A tyrosine in a loop near the end of the chain lies within the site addressed here, beside helices bearing lysines and serines. The target is a DUF1064 domain-containing protein from Parasutterella, and the binder is a nanobody.

Target sequence: MNKTETAFAAMLETRKRSGEIVDYWFEAVSFKIADNQCRYTPDFLVLLNDMSLVVFEVKGSFRIIADDAKVKCKVFSSKYPLQLYIVAPRPKKVGAGWECLSYTDEQPPINLN

Starting nanobody: QVQLQESGGGLVQAGGSLRLSCAASERPIDDYNVGWFRQAPGREREFLAQISVLGSPTYYAESVKDRTTISRDNAKNTVYLEMNNLNADDTGIYFCAARDIFIPRGPGRFAYWGQGTQVTVSS

Backbone model:
Amino acid sequence: MNKTETAFAAMLETRKRSGEIVDYWFEAVSFKIADNQCRYTPDFLVLLNDMSLVVFEVKGSFRIIADDAKVKCKVFSSKYPLQLYIVAPRPKKVGAGWECLSYTDEQPPINLN
Amino acid sequence: QVQLQESGGGLVQAGGSLRLSCAASERPIDDYNVGWFRQAPGREREFLAQISVLGSPTYYAESVKDRTTISRDNAKNTVYLEMNNLNADDTGIYFCAARDIFIPRGPGRFAYWGQGTQVTVSS
Repeated sequence: MNKTETAFAAMLETRKRSGEIVDYWFEAVSFKIADNQCRYTPDFLVLLNDMSLVVFEVKGSFRIIADDAKVKCKVFSSKYPLQLYIVAPRPKKVGAGWECLSYTDEQPPINLN
Repeated sequence: QVQLQESGGGLVQAGGSLRLSCAASERPIDDYNVGWFRQAPGREREFLAQISVLGSPTYYAESVKDRTTISRDNAKNTVYLEMNNLNADDTGIYFCAARDIFIPRGPGRFAYWGQGTQVTVSS
């Protein structure tokens, strides 16, 4: 777990303790996205209070996401019924918290501030 | 940068249908969320529909959802808007717009816009 992932995990732990989410796991599940051992492991799996699951991919910046990571996230999002959110730290000049995007323009169902 | 060109506008009879095309160039459209908007004279630009880069989900403005369909054909590098049961309130300039999902802008915010195509509904 890198520094950025550790920071996101600390935020998720706060949300778990406040009851905003039920639980979360780091790198707990690997999904087949193509033949020949092509797999995608999201950074976090989160169980929401409505008992649905969402996944988070944590990046240091949206500007430096590798093309193969973008492809894996897109293929995962098209094959599996789990909502994927990609998050990165807000720039310090904007404030604390996380910026978020998804392929569907949906906002995550948790407080990212 | 992706460039967008709308086509398929013109004069349409009230009660009729339209099918607009948003052709992309310079970049594949398959990397973008795409929306359709319109602007009537003297009014602000109005959201009509949006389609995910994945092809689903689609989102529609409540005022038009009953009679509107957005679709994409990535092989033709084109996004379509179909609208039925047109009336005079549908007259305006129709724009398509694209958003790269890796540039955060909030929901419904778009960076790349076409020049628009005029639709005029006659009675």

Every structure and outcome below is a computational prediction, not a measurement. Residues are numbered sequentially along each chain, without antibody numbering. Swaps are always in the binder, and each mutant is built on and compared with the template, the best design so far.

## Positions 101 and 107

In CDR3, Ile101 rests against target Tyr103, and Pro107 grazes target Gln107. Which way would Ile101Pro + Pro107Ser move binding?

Downward, by prediction, and no reliable pose emerges. Moving a rigid proline may reshape the loop.

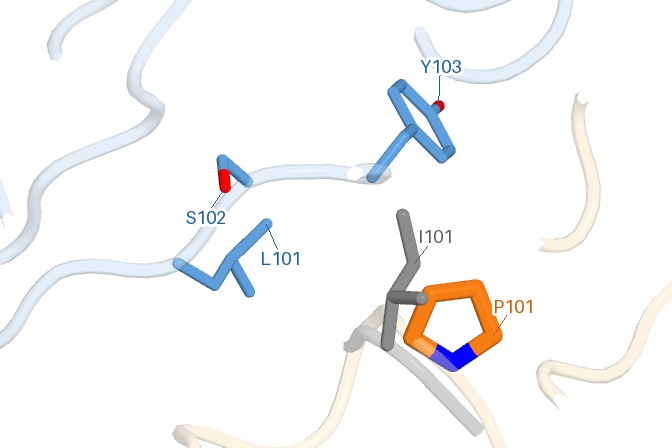
Ile101Pro near target Leu101, Ser102 and Tyr103, with the old side chain gray, the new one orange and the target's residues blue. These views use one predicted model apiece and draw its polar contacts as dashes; a bond that most other predictions lack is treated as absent in the text.

## Positions 33 and 54

Asn33 in CDR1 hydrogen-bonds to target Asp105, and Leu54 in CDR2 lies against target Ser77 and Tyr103. Does Asn33Gln + Leu54Met strengthen the hold?

No, predicted binding weakens. Gln33 keeps the bond, and Met54 meets target Lys74, Ser78 and Tyr103. However, binder Gln50 and Arg99 release Asp105, so the longer side chains may unsettle their neighbors.

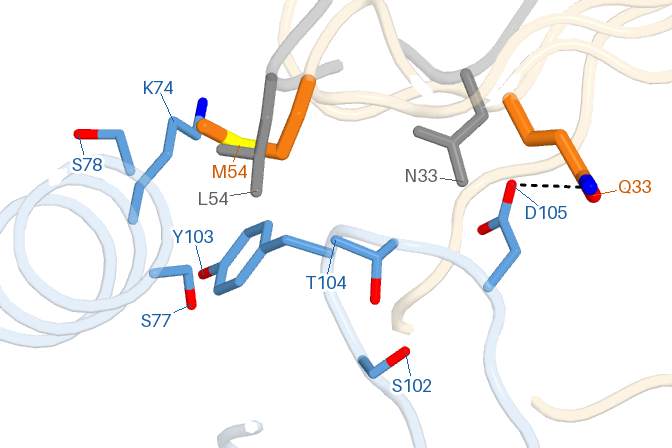
Asn33Gln + Leu54Met amid target Lys74, Tyr103 and Asp105.

## Positions 30 and 101

Asp30 in CDR1 has a backbone hydrogen bond to target Lys74, and Ile101 touches target Tyr103. Would you expect Asp30Glu + Ile101Val to help?

No, modelled engagement is about the same, and the template stays. Both contacts survive, probably because each swap preserves its side chain's character.

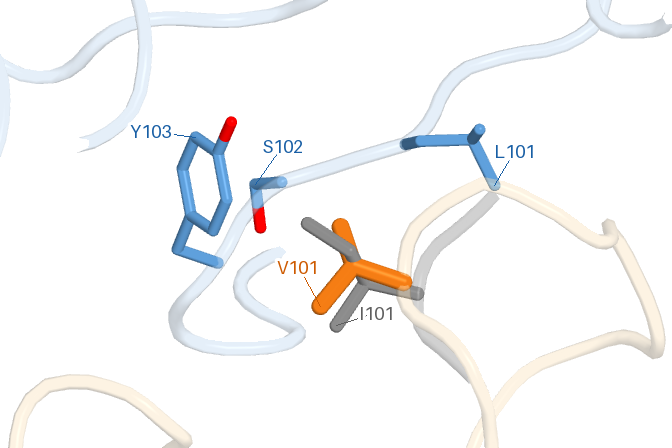
Ile101Val beside target Tyr103.

## Positions 54 and 102

Leu54 contacts target Ser77 and Tyr103, while Phe102 in CDR3 nestles among target Ile65, Lys70, Ile86, Leu101 and Tyr103. Is Leu54Ile + Phe102Tyr a tighter or looser binder?

Far tighter, by prediction, and it becomes the template. Ile54 adds target Lys74. Tyr102 leaves Ile86 but hydrogen-bonds to Tyr103, suggesting that this largely greasy patch also suits a hydroxyl. Binder Asp31 gains a salt bridge to Lys70, while binder Asn33 loses its bond to Asp105. The swaps share the credit.

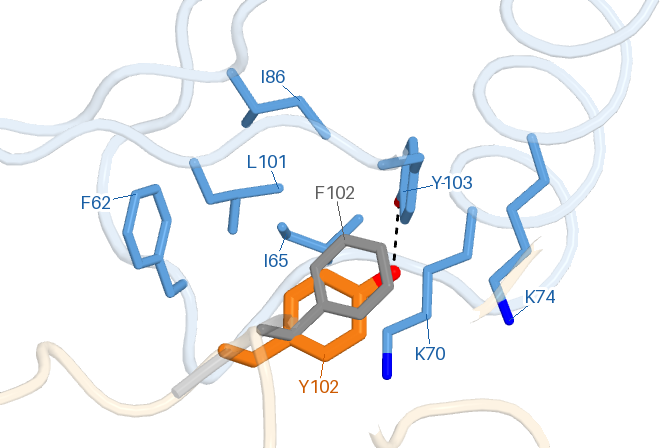
Phe102Tyr among target Ile65, Lys70, Leu101 and Tyr103.

## Positions 56 and 102

Ser56 in CDR2 skims target Tyr103 and Thr104, and Tyr102 holds its new hydrogen bond. With Ser56Gly + Tyr102Phe, should the binder improve?

No, a steep decline is predicted, with no dependable pose. Losing the hydroxyl may matter, and glycine may loosen CDR2.

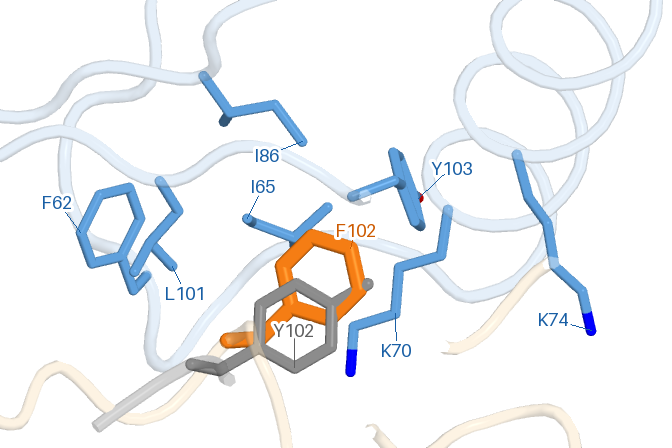
Tyr102Phe near target Ile65, Lys70 and Tyr103.

## Positions 31, 52 and 59

Asp31 forms salt bridges with target Lys70 and Lys74. In CDR2, Ser52 brushes target Tyr103, and Tyr59 brushes target Thr104 and Asp105. Where would Asp31Glu + Ser52Gly + Tyr59Phe take binding?

Sharply downward in the model. Glu31 keeps only Lys70, and Gly52 and Phe59 make no lasting contact. The pose shifts, and binder Tyr102 loses Ile65, Lys70 and its hydrogen bond, which plausibly explains the drop.

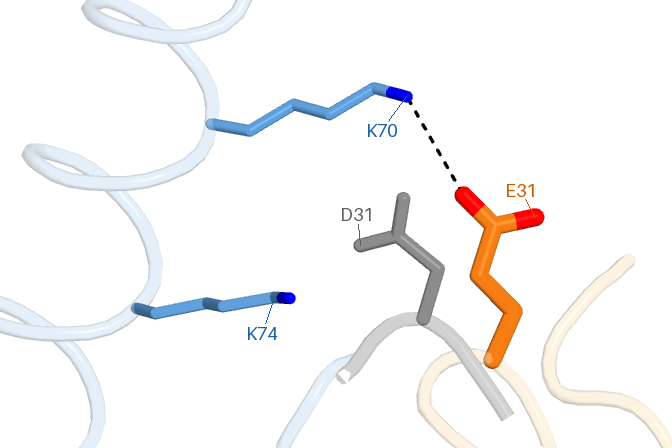
Asp31Glu with target Lys70 and Lys74.

## Positions 57 and 99

Pro57 in CDR2 leans on target Thr104, and Arg99 in CDR3 forms a salt bridge with target Asp105. Does Pro57Ala + Arg99Asn strengthen binding?

No, computed binding is much weaker. With no trustworthy pose, the contacts cannot show which swap is responsible.

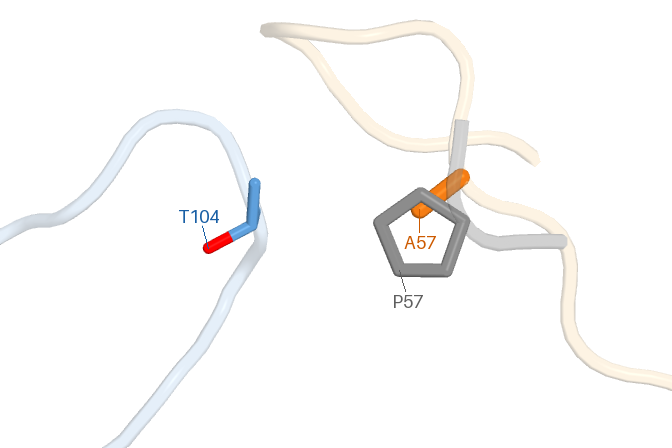
Pro57Ala by target Thr104, laid onto the template's pose.

## Positions 101 and 104

Ile101 touches target Tyr103, and Pro104 in CDR3 touches target Glu99. Would Ile101Leu + Pro104His help the binder engage?

No, it is expected to hinder. Binder Leu101 and Ile103 pair backbones with target Ser102 and Cys100, and His104 hydrogen-bonds to Glu99. But binder Tyr102 loses Ile65, Lys70 and its hydrogen bond, apparently a poor exchange.

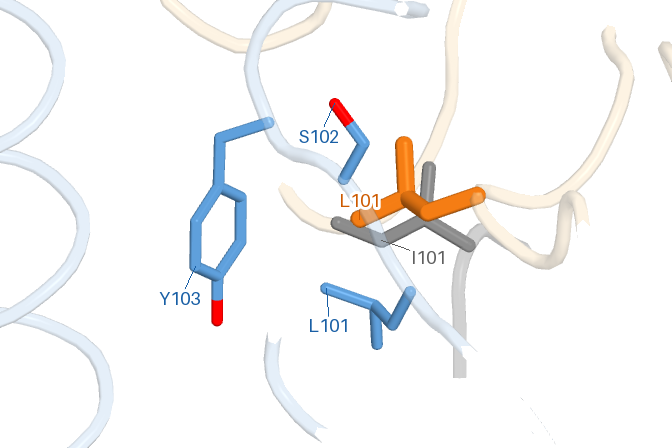
Ile101Leu beside target Leu101, Ser102 and Tyr103.

## Positions 57 and 108

Pro57 sits on target Thr104, while Gly108 in CDR3 has no stable contact. Is Pro57Ala + Gly108Asp tighter or looser?

Tighter, as modelled, and it is the new template. Ala57 stays on Thr104, and Asp108 makes no lasting contact. Binder Asp30 loses its bond to Lys74, but Ser52 reaches target Thr104, Val53 reaches target Lys74, and Ile54 pairs backbones with target Tyr103. CDR2 may settle better without proline, though Asp108 could contribute indirectly.

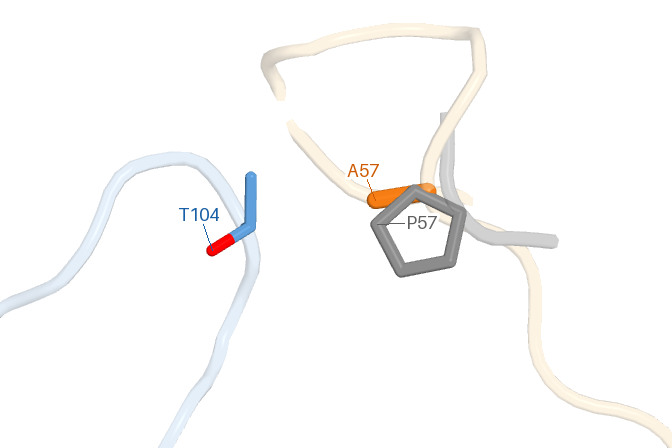
Pro57Ala against target Thr104.

## Positions 33, 52 and 99

Asn33 now only grazes target Asp105, Ser52 contacts target Thr104 and hydrogen-bonds to its backbone, and Arg99 has no regular partner. Should Asn33His + Ser52Ala + Arg99Ile improve the binder?

Yes, improvement is predicted, and this becomes the template. His33 hydrogen-bonds to the backbone of target Ser102 and lies against Tyr103 and Asp105. Ala52 still touches Thr104, Ile99 makes no firm contact, and binder Val53 pairs backbones with Tyr103. A ring that can both pack and hydrogen-bond seems to suit this loop, though no swap is isolated.

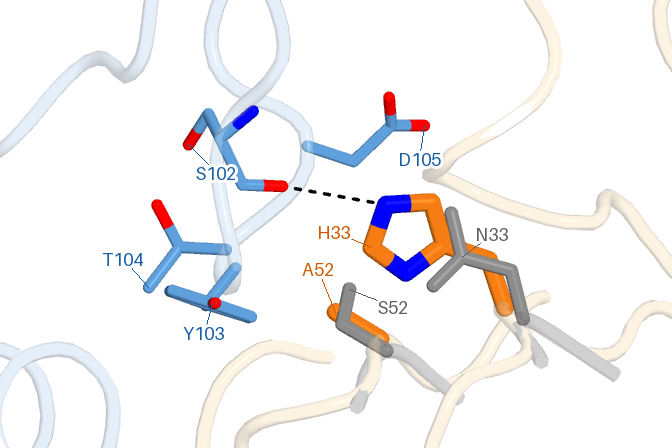
Asn33His + Ser52Ala along target Ser102 to Asp105.

## Positions 50 and 102

Gln50 in CDR2 hydrogen-bonds to target Asp105, and Tyr102 sits among target Ile65, Lys70, Leu101 and Tyr103. In what direction would Gln50Leu + Tyr102Arg move binding?

Far downward, by prediction, with no credible pose. Leucine cannot hydrogen-bond to Asp105, and arginine likely fits badly in a greasy patch beside a lysine.

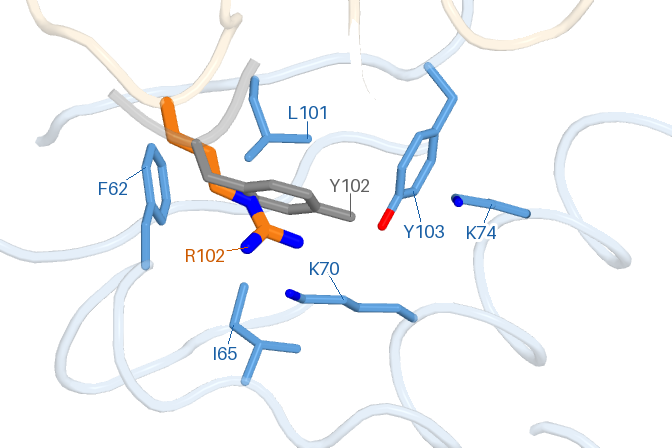
Tyr102Arg near target Ile65, Lys70 and Tyr103, laid onto the template's pose.

## Positions 50 and 109

Gln50 hydrogen-bonds to target Asp105, and Arg109 in CDR3 forms a salt bridge with it. Does Gln50His + Arg109Lys firm up the grip?

No, predicted binding falls greatly. Both interactions persist, and binder Arg105 adds a salt bridge to Asp105, so the contacts do not explain the loss.

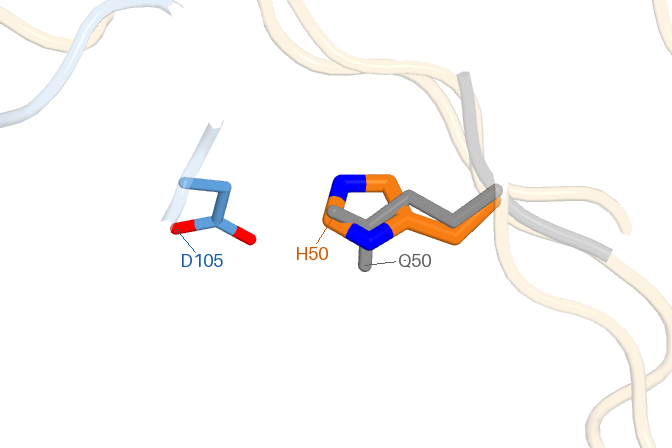
Gln50His beside target Asp105.

## Positions 30, 54 and 59

Asp30 skims target Lys74. Ile54 spans target Lys74, Ser77, Ser78, Tyr103 and Thr104, and Tyr59 hydrogen-bonds to target Glu106 and the Thr104 backbone. Would you expect Asp30Glu + Ile54Arg + Tyr59Phe to help?

No, modelled engagement suffers. Glu30 gains a salt bridge to Lys74, and Arg54 bonds to the Ser77 backbone. Yet Arg54 gives up packing on the helix, and Phe59 lacks the hydroxyl for tyrosine's bonds. These losses probably outweigh the gains.

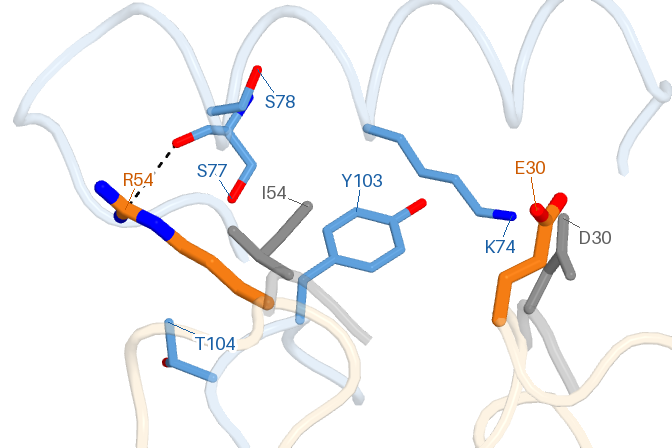
Asp30Glu + Ile54Arg near target Lys74, Ser77 and Tyr103.

## Positions 33 and 109

His33 engages target Ser102, Tyr103 and Asp105, and Arg109 pairs with that aspartate. Is His33Asn + Arg109Asn tighter or looser?

Much looser, by prediction, and no convincing pose appears. Removing a ring and a charge together may leave the target loop poorly held.

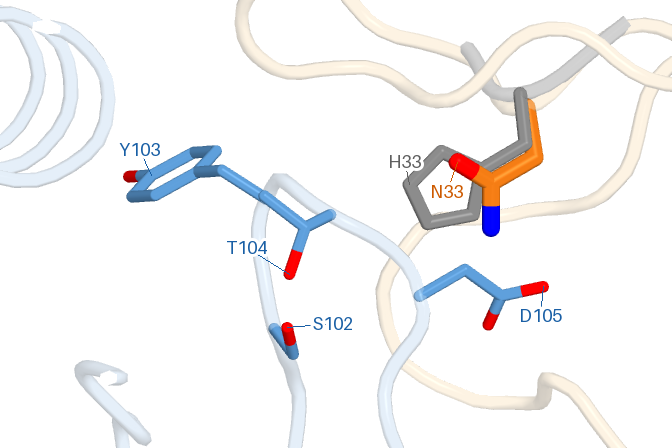
His33Asn along target Ser102 to Asp105, laid onto the template's pose.

## Positions 101 and 104

Ile101 lies on target Tyr103, and Pro104 on target Phe62 and Glu99. If we introduced Ile101Lys + Pro104Arg, should the binder improve?

No, expect a large decline, with the pose left uncertain. Long, charged side chains are probably poor substitutes for compact ones against aromatic rings.

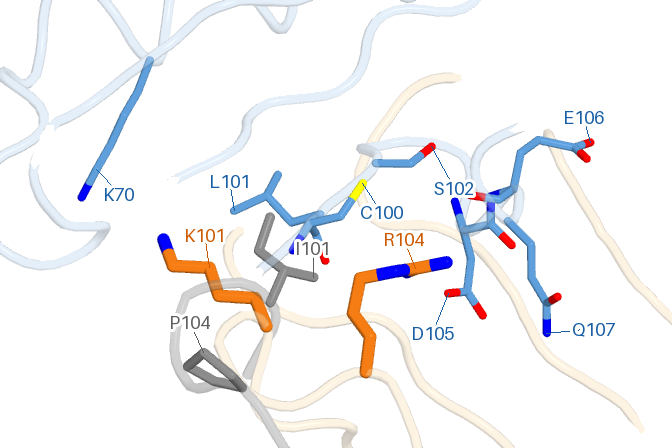
Ile101Lys + Pro104Arg near target Lys70, Leu101 and Ser102, laid onto the template's pose.

## Positions 33 and 102

His33 hydrogen-bonds to the backbone of target Ser102, and Tyr102 to target Tyr103. Which way would His33Asn + Tyr102Phe shift binding?

Downward, in the computation. Asn33 only brushes Asp105, and Phe102 keeps its packing and adds target Ile86 but cannot make the hydroxyl's bond. The lost hydrogen bonds likely matter, even though binder Asp30 gains a salt bridge to Lys74.

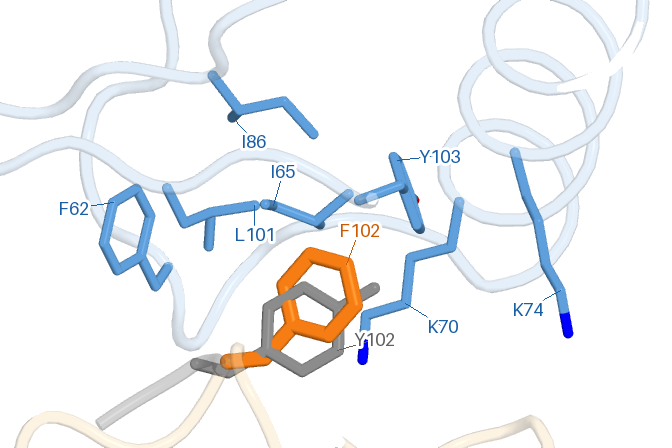
Tyr102Phe among target Ile65, Ile86, Leu101 and Tyr103.

## Positions 54 and 102

Ile54 fits between the target's Lys74 helix and Tyr103 loop, and Tyr102 covers target Ile65, Lys70 and Leu101. Does Ile54Trp + Tyr102Val strengthen binding?

No, predicted binding is far weaker, and no pose is reliable. Tryptophan may be too bulky for its place, and valine too small to replace a ring.

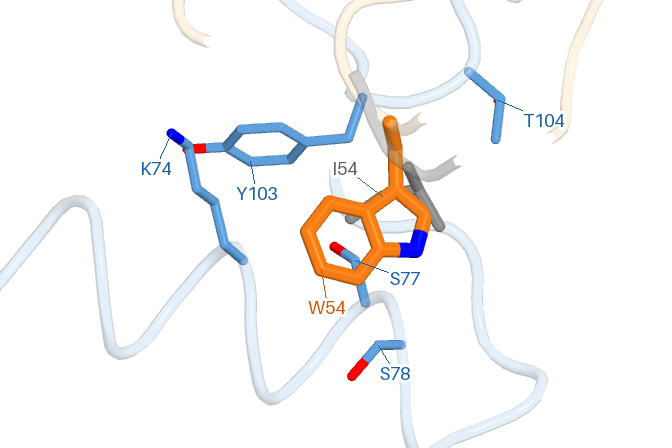
Ile54Trp near target Lys74, Ser77 and Tyr103.

## Positions 52 and 57

Ala52 and Ala57 both press on target Thr104. Would Ala52Val + Ala57Asn aid engagement?

No, it is expected to hinder greatly. Val52 keeps the contact, but Asn57 hardly reaches Thr104, binder Ile54 leaves it, and binder Tyr59 loses its bond to Glu106. Extra bulk may push CDR2 away.

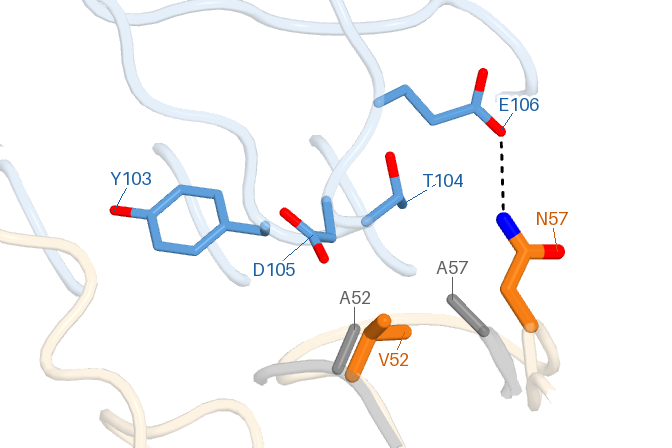
Ala52Val + Ala57Asn around target Thr104 and Glu106.

## Positions 29, 33 and 57

Ile29 in CDR1 has no stable contact, His33 engages target Ser102, Tyr103 and Asp105, and Ala57 touches target Thr104. Is Ile29Leu + His33Arg + Ala57Pro tighter or looser?

Looser, as predicted. Leu29 remains unengaged, Pro57 keeps Thr104, and Arg33 forms a salt bridge with Asp105. However, binder Gln50 releases Asp105, and Val53 and Ile54 lose their backbone bonds to Tyr103. Added charge pairing apparently cannot replace that close fit.

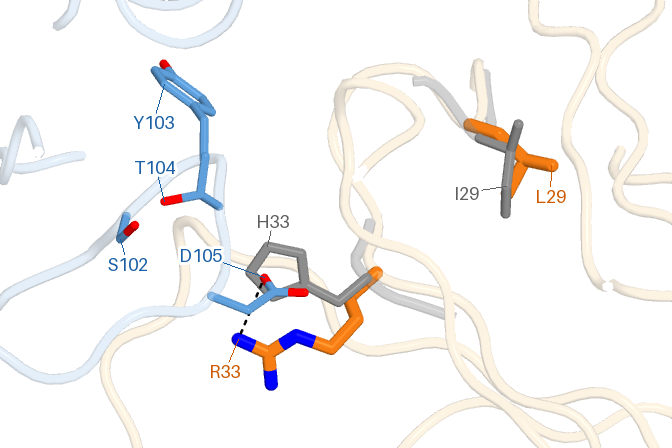
Ile29Leu + His33Arg, with target Ser102 to Asp105 drawn.

## What this target wants

The best design carries Asn33His + Ser52Ala + Leu54Ile + Pro57Ala + Arg99Ile + Phe102Tyr + Gly108Asp. It is predicted to bind far better than the start, with a confidently modelled interface.

Final nanobody: QVQLQESGGGLVQAGGSLRLSCAASERPIDDYHVGWFRQAPGREREFLAQIAVIGSATYYAESVKDRTTISRDNAKNTVYLEMNNLNADDTGIYFCAAIDIYIPRGPDRFAYWGQGTQVTVSS

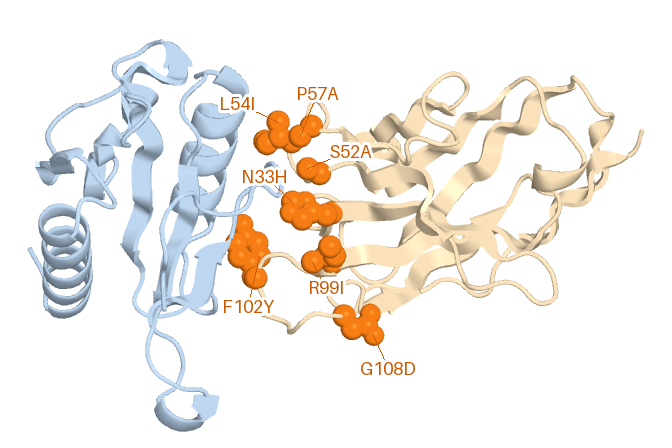
The final complex, with the target pale blue, the binder pale orange and side chains that differ from the start as orange spheres.

The predictions favor surrounding target Tyr103. In the binder, that means tyrosine at 102 to pack and hydrogen-bond, histidine at 33, a compact nonpolar residue at 101, and Val53 and Ile54 pairing with the target's backbone. Alanines at 52 and 57 suit target Thr104, and Pro104 covers target Phe62 and Glu99. Around the edge, binder Gln50 and Arg109 hold target Asp105, Tyr59 bonds to target Thr104 and Glu106, and Asp31 pairs with target Lys74.

Because swaps came in groups, these preferences remain inferences. The predictions disfavor bulk in CDR2, positive charge at 54, 101 or 102, removal of the hydroxyls at 59 and 102, and new contacts gained by displacing Tyr102 or breaking the backbone pairing.